The starting design is an 88-residue minibinder that lays its beta sheet and adjoining loops against Cas4, a bacterial CRISPR-associated exonuclease. All structures and binding effects here are computed rather than measured, and may be mistaken.

Target sequence: MSVTGTLVQSYAVCPRQAWLMARQMEPEREFELLVEGRLNQLEHYERSMKEIELPGMKIDRVRREGGRLVFSEIKKSTRYLPAARLQVGYYLLRLREEGIEASGEILVPKERFREEVELTPELEEKVSETVEKLERLLESYQPPPARRIRYCGKCAYAEFCWS

Starting design: MSLEELEEKAEKVVKESDDPTISPEELKKLLRKHFGDRVKVKRFKNMLRLISGDKEMFLKVVQREEYVLIVFYGGANPKNKVIILEKR

Computed backbone of the complex, before any changes:
């Protein structure tokens, strides 16, 4: 189970949310291929290869400004802005590892909000720390216990955790 | 009940359902019928949370055209358990 930008943001909001989301979203490809192989006997499952994207990244928008790539992360609100910065920082770090210099931005169209995100040393440190903690969390067999926090009010998992 | 007992009983319900088209909501209903008040069963999308006292575990329902996978998370078994329900 691998780190994604969505999980980085989720972890920054609530580690239990990230644990649940990771399991809910994880594809079961090994088992699916096994069953589909038996059903079709030797039908080759090559279609799964068409969906390969950059691992752990789903970039909403990309453009060029002055020969430099700028990608945009589109959010519904500024409610989780610190978490969104970590997500964008993670994407910038991943792109840099591939030799791609880029900058990011967070767009919240409903609020007419725009913020540029640069991978400063401070942001990189926070992203790296978050990724390390998230990696350990994803390996944990048991979820973190439910804890009521201010974000629970609009968390999609709230009824799952508390009802 | 213990987490081991919860997982074992949930596994039995899943296997006995033998329904390769079972939905998350249908599995929730089967589990609630089996456990009664002893276990709370909650659903969010394709995931179920089973709660017995201070113990919890999860099931994920992966529906496909010809089969369903039921994936166990957070139970007593340190490896995830997968049950495959196939059309015959």
């Amino acid at each position: 189970m691998s780190v994604t930008g969505t999980l980085v943001q989720s972890y920054a909001v609530c580690p239990r949310q990230a644990w649940l989301m990771a399991r809910q979203m994880e594809p079961e490809r090994e088992f699916e291929l096994l069953v589909e192989g038996r059903l079709n006997q030797l039908e080759h499952y090559e279609r799964s290869m068409k969906e390969i994207e950059l691992p752990g990244m789903k970039i909403d928008r990309v453009r060029r400004e002055g020969g430099r790539l700028v990608f945009s992360e589109i959010k519904k609100s500024t409610r989780y802005l610190p978490a969104a910065r970590l997500q964008v920082g993670y994407y910038l770090l991943r792109l840099r590892e591939e030799g791609i210099e880029a900058s990011g931005e967070i767009l919240v169209p409903k609020e007419r909000f725009r913020e540029e995100v640069e991978l400063t040393p401070e942001l990189e440190e926070k992203v790296s720390e978050t990724v390390e903690k998230l990696e350990r969390l994803l390996e944990s067999y048991q979820p973190p216990p439910a804890r009521r926090i201010r974000y629970c009010g609009k968390c999609a998992y709230a009824e799952f955790c508390w009802s | 009940m213990s987490l081991e007992e919860l997982e074992e009983k949930a596994e039995k319900v899943v296997k006995e359902s033998d329904d390769p088209t079972i939905s998350p909501e249908e599995l929730k209903k089967l589990l609630r019928k089996h456990f009664g008040d002893r276990v709370k069963v909650k659903r969010f999308k394709n995931m179920l949370r089973l709660i017995s006292g201070d113990k919890e575990m999860f099931l994920k329902v992966v529906q496909r055209e010809e089969y369903v996978l039921i994936v166990f998370y957070g139970g007593a078994n340190p490896k995830n358990k997968v049950i495959i329900l196939e059309k015959r």

The binder's F44, M47 and F58 gather around target F160, with F58 also reaching target W19, L20 and P143. Binder F44 and N46 hydrogen-bond to target Q24, and the loop around binder G75 bonds to target Y141 and Q142. Farther along the sheet, the binder meets the target stretch from E28 to L39.

## Candidate 1: R49A

Binder R49 touches target F160 and C161 and hydrogen-bonds to their backbones, while lying close to target R16. With R49A, the predicted grip on the target tightens.

A49 keeps only the F160 contact, and binder K42 now reaches target E159. Relieving repulsion between the two arginines probably outweighs the lost hydrogen bonds. The edit is carried forward.

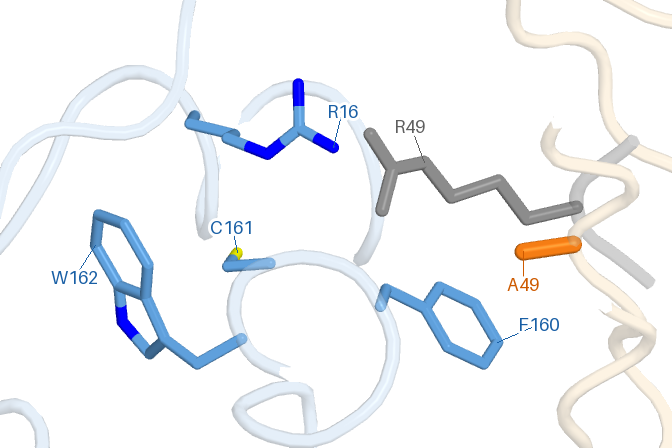
R49A near target R16, F160, C161 and W162, with the old side chain gray, the new one orange and target residues blue. Only one of the repeated predictions is pictured each time, with dashes for its possible hydrogen bonds; the text goes by what most predictions agree on, which may be fewer bonds.

## Candidate 2: K45R/K60Q/E66D

Binder K45 grazes target Q24, and binder E66 touches target L39. Binder K60 bonds to the backbone of target R23 and E26, touches Q24 and forms a salt bridge with E28. Under these edits, computed affinity moves downward.

R45 still only grazes Q24, D66 loses contact, and Q60 makes just a bond to the Q24 backbone. Losing the lysine's reach and charge may matter, but the edits are not separated. None is kept.

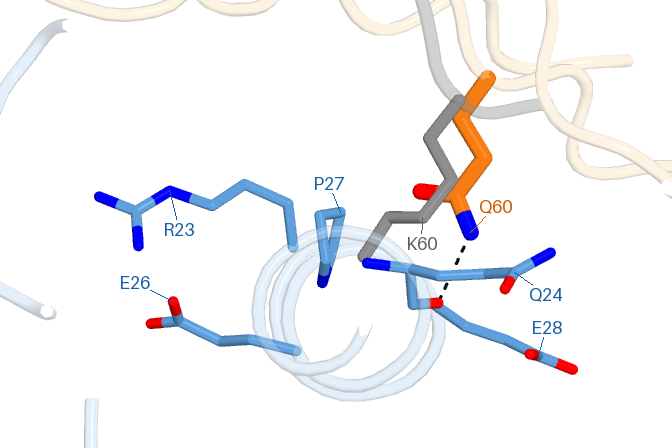
K60Q beside target R23, Q24, E26, P27 and E28.

## Candidate 3: K42L

Binder K42 rests against target E159 and F160. Relative to the best design so far, K42L is predicted to be about neutral for binding.

L42 touches target F160 and S163. Binder P78 settles against target Y141, while binder G75 and N77 lose their backbone bonds to it. Leucine and the hydrocarbon stem of lysine may cover F160 similarly well. The edit is set aside.

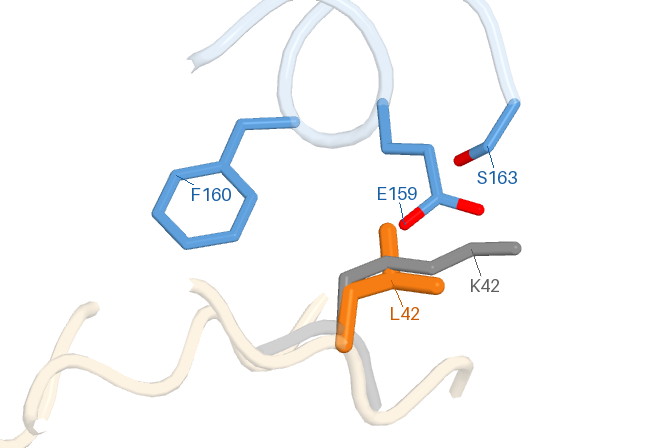
K42L with target E159, F160 and S163.

## Candidate 4: F58H/V62I/Y73I

Binder F58 sits among target W19, L20, P143 and F160. Binder V62 brushes target E28 and E32, and binder Y73 lies against target R23, hydrogen-bonding to its backbone and to E28. Against the best design so far, this variant loses heavily on predicted affinity.

No reliable bound arrangement emerges. Polar histidine plausibly suits the hydrophobic patch poorly, and isoleucine lacks tyrosine's hydroxyl, but neither can be blamed alone. All three edits are dropped.

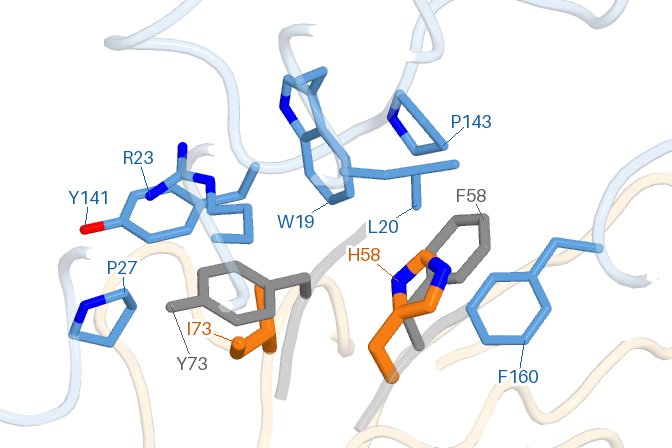
F58H and Y73I amid target W19, L20, R23, P27, Y141, P143 and F160.

## Candidate 5: K42L/I51Q

Binder K42 contacts target E159 and F160, and binder I51 only skims F160. With both edited, modelled binding stays about where it was.

L42 again meets target F160 and S163, and Q51 hydrogen-bonds to the F160 backbone. The new bond may merely repay the cost of taking an amide out of water. The pair is not retained.

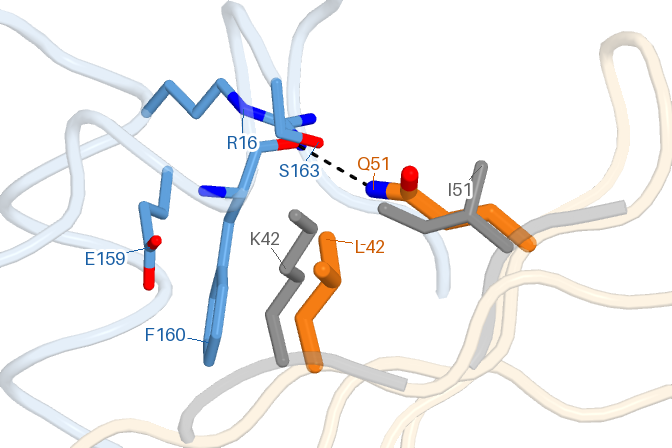
K42L and I51Q near target R16, E159, F160 and S163.

## Candidate 6: K42L/P78Y

Here the edit at binder K42, beside target E159 and F160, is joined by one at binder P78, which lightly touches target Y141. The predicted grip remains much as before.

L42 contacts target E159, F160 and S163. Y78 lies against target Y141 and makes a backbone hydrogen bond with it, but binder N77 loses its own, so the exchange may be roughly even. The best design so far stands.

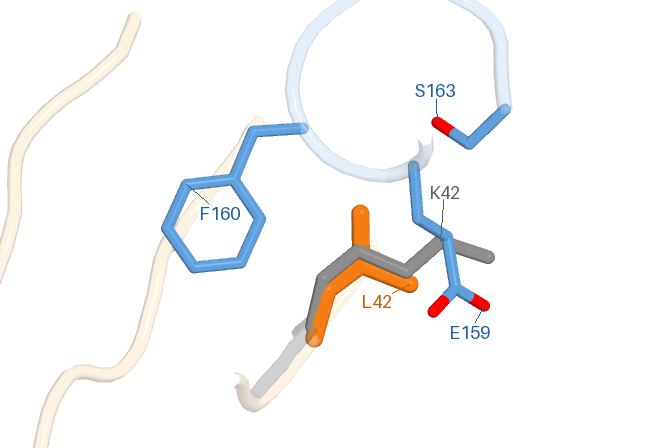
K42L alongside target E159, F160 and S163.

## Candidate 7: F58G/Y67L/K79E

Binder F58 occupies the hydrophobic patch around target W19 and F160. Binder Y67 touches target V35 and E36, hydrogen-bonding to the latter, and binder K79 grazes target Y141. Under these edits, predicted affinity falls sharply.

The binder has no dependable modelled position. Glycine would leave the patch uncovered and tends to destabilize a strand, a likely explanation, although the other edits may contribute. The candidate is discarded.

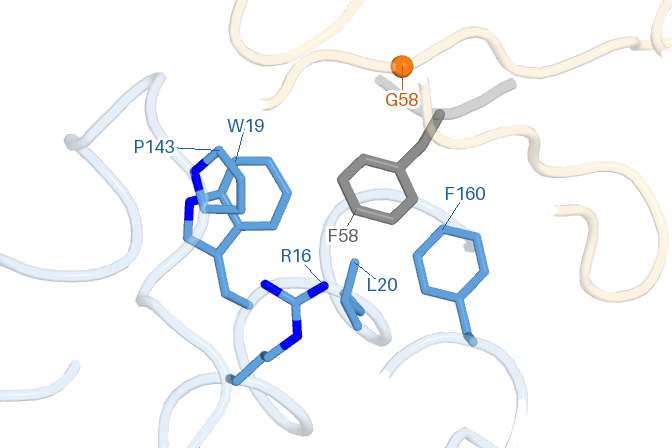
F58G facing target R16, W19, L20, P143 and F160.

## Candidate 8: M47Y/Y67H

Binder M47 fits against target R23, Q24 and F160, while binder Y67 meets target V35 and E36. The pair is predicted to be strongly detrimental to binding.

Y47 contacts target L20, Q24, Y157 and F160, and H67 makes no lasting contact. Binder F44 and N46 both lose their hydrogen bonds to target Q24, though binder K60 gains one to its backbone. A rigid ring may crowd a space that flexible methionine fits, but Y67H could share the blame. Neither edit stays.

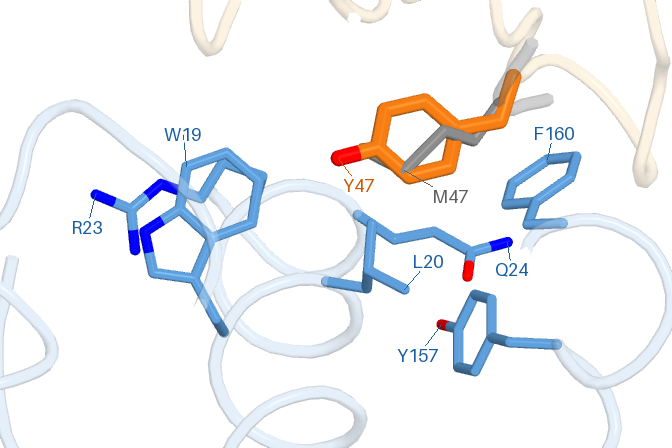
M47Y among target W19, L20, R23, Q24, Y157 and F160.

## Candidate 9: K42L/L48F/P78Y

Binder K42 touches target E159 and F160, binder L48 has only marginal contact with F160, and binder P78 brushes target Y141. Against the best design so far, this variant wins on computed affinity.

L42 and Y78 make the same contacts as in candidate 6, so the comparison points to L48F, at least in their company. Yet F48 still hardly meets F160, and the contacts do not explain the gain. It might improve the binder's internal packing. All three edits are carried forward.

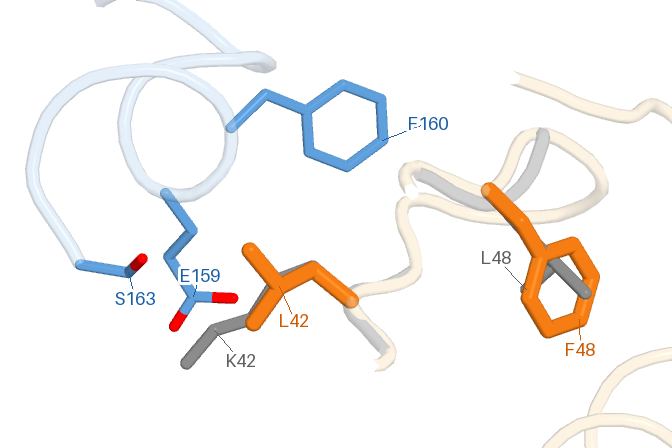
K42L and L48F near target E159, F160 and S163.

## Candidate 10: E4K

Binder E4, in the first helix, has no persistent contact with the target. With its charge reversed, predicted binding essentially stays put.

K4 is likewise out of contact, which probably explains the indifference, although binder E86 picks up a contact with target V35. The edit is left out.

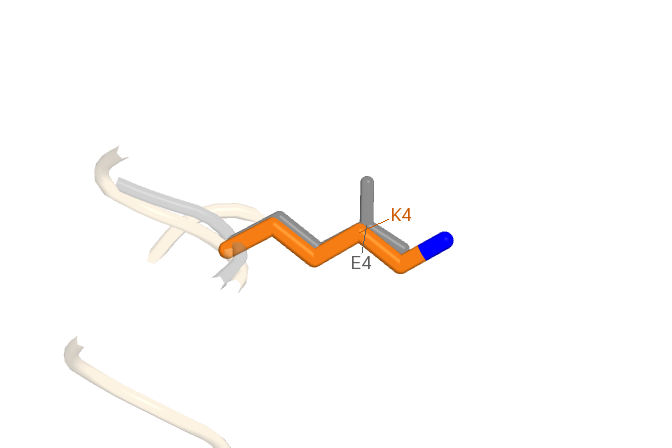
E4K, with no target residue close enough to be drawn.

## Candidate 11: R32E/I51Q

Binder R32, in the second helix, stays clear of the target, while binder I51 skims target F160. These edits leave the modelled grip about the same.

Binder E32 also stays clear, and Q51 again bonds to the F160 backbone. As in candidate 5, that bond brings no evident benefit. Neither edit is adopted.

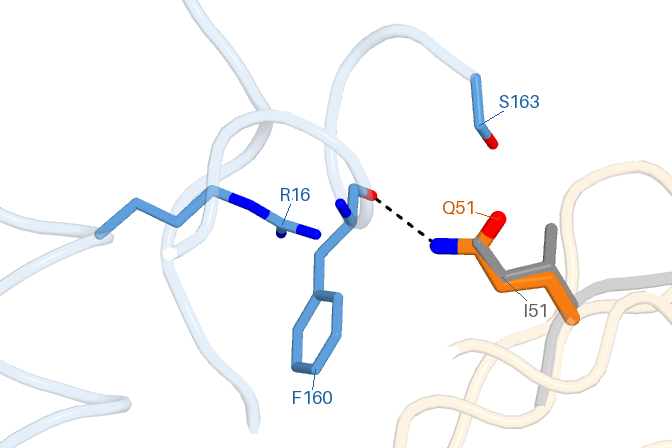
I51Q with target R16, F160 and S163.

## Candidate 12: K40N/L42M/K79L

Binder K40 hydrogen-bonds to the backbone of target S163, binder L42 touches target E159, F160 and S163, and binder K79 makes a backbone bond with target Y141. Under these edits, expected affinity hardly moves.

N40 only grazes S163, M42 keeps E159 and F160, and binder I51 now rests on F160. L79 preserves the Y141 bond, as suits an interaction made through the main chain. These positions seem tolerant, but the edits are not kept.

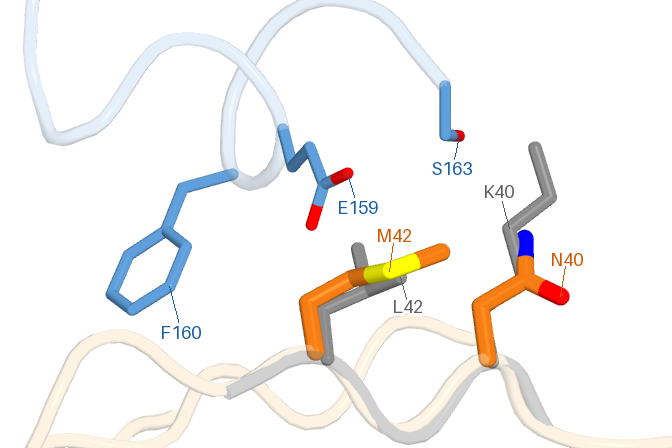
L42M and K40N beside target E159, F160 and S163.

## Candidate 13: K40D/F48Y

Binder K40 bonds to the backbone of target S163, and binder F48 lies at the fringe of target F160. This pair is likely detrimental to binding, according to the prediction.

D40 loses the bond and Y48 remains marginal. Binder K60 also loses packing against target E28, and binder E66 against L39. Asparagine lost the same bond without evident cost, so aspartate's negative charge or the added hydroxyl at 48 is the likelier cause. Both edits are dropped.

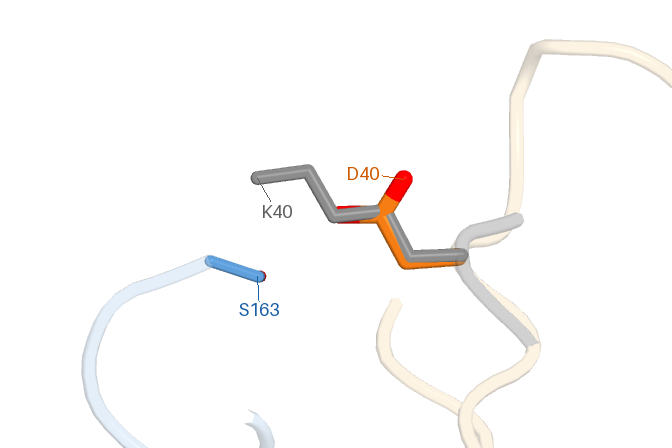
K40D next to target S163.

## Candidate 14: I51Q/I84K

Binder I51 skims target F160, and binder I84 rests against target V35. Against the best design so far, the variant comes out ahead on predicted affinity.

Q51 bonds to the F160 backbone, K84 leaves the target, and binder E56 gains a backbone bond with target Q142. Salt bridges from binder K60 to target E28 and binder R64 to target E32 disappear. Since I51Q brought no gain in earlier pairings, I84K or the combination may be responsible, perhaps by letting the sheet settle differently. Both edits are carried forward.

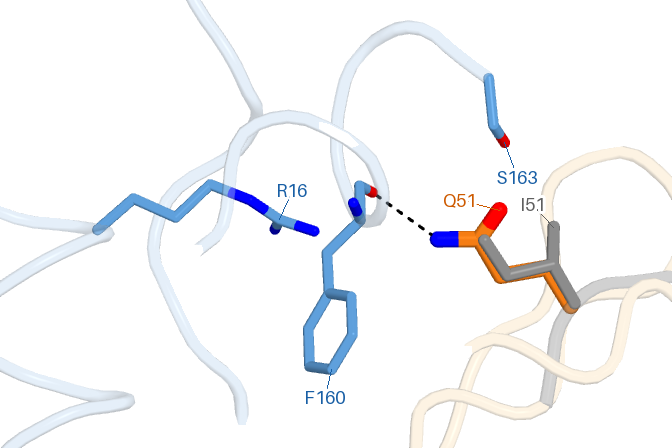
I51Q near target R16, F160 and S163.

## Candidate 15: K40Q/M47R/F58W

Binder K40 bonds to target S163, binder M47 touches target Q24 and F160, and binder F58 covers target W19, L20, P143 and F160. With these edits, computed binding drops steeply.

The prediction yields no trustworthy placement. Arginine would bring charge into a largely hydrophobic area, and tryptophan may be too bulky, but their effects cannot be separated. None of the edits is kept.

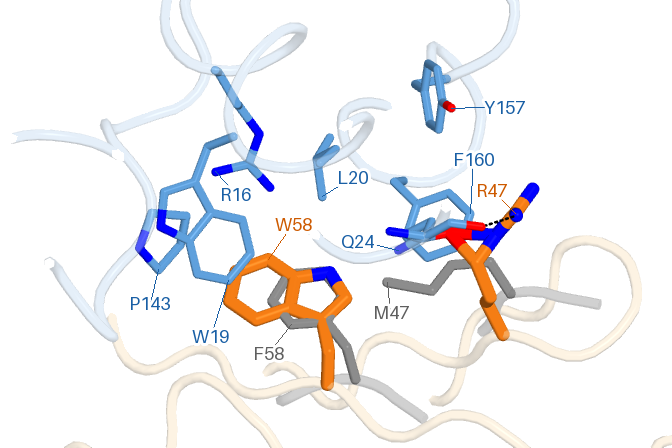
F58W and M47R among target R16, W19, L20, Q24, P143, Y157 and F160.

## The resulting design

The best design overall is candidate 14, carrying K42L/L48F/R49A/I51Q/P78Y/I84K. It is predicted to bind far better than the start, with a confidently modelled interface.

Final sequence: MSLEELEEKAEKVVKESDDPTISPEELKKLLRKHFGDRVKVLRFKNMFALQSGDKEMFLKVVQREEYVLIVFYGGANYKNKVIKLEKR

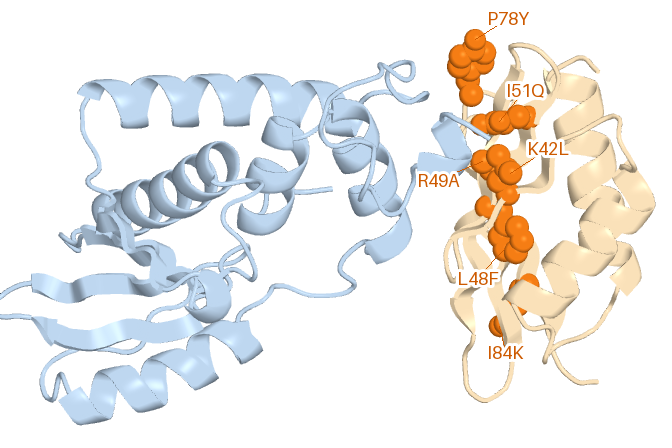
The final complex, with the target pale blue, the binder pale orange and side chains that differ from the start as orange spheres.

## What this target wants

The predictions favor hydrophobic cover for target W19, L20, P143 and F160, supplied by binder F58, with M47 and F44 also enclosing F160. Every candidate that changes 47 or 58 fares far worse, though always with other edits present, so methionine and phenylalanine are the safest choices.

Near target R16, the predictions favor a small, uncharged residue at binder 49, with acidic E56 supplying a salt bridge. Around this center, binder F44 and N46 hydrogen-bond to target Q24, binder K60 and Y73 meet target R23, and the loop from binder 74 to 79 holds target Y141 and Q142 largely through backbone bonds. Binder 42 accepts lysine, leucine or methionine. F48 is favored alongside L42 and Y78, as is Q51 paired with K84, while contact with target V35 appears dispensable.

The predictions argue against positive charge beside target R16, against resizing or adding polarity to the hydrophobic center, and against combining D40 with Y48.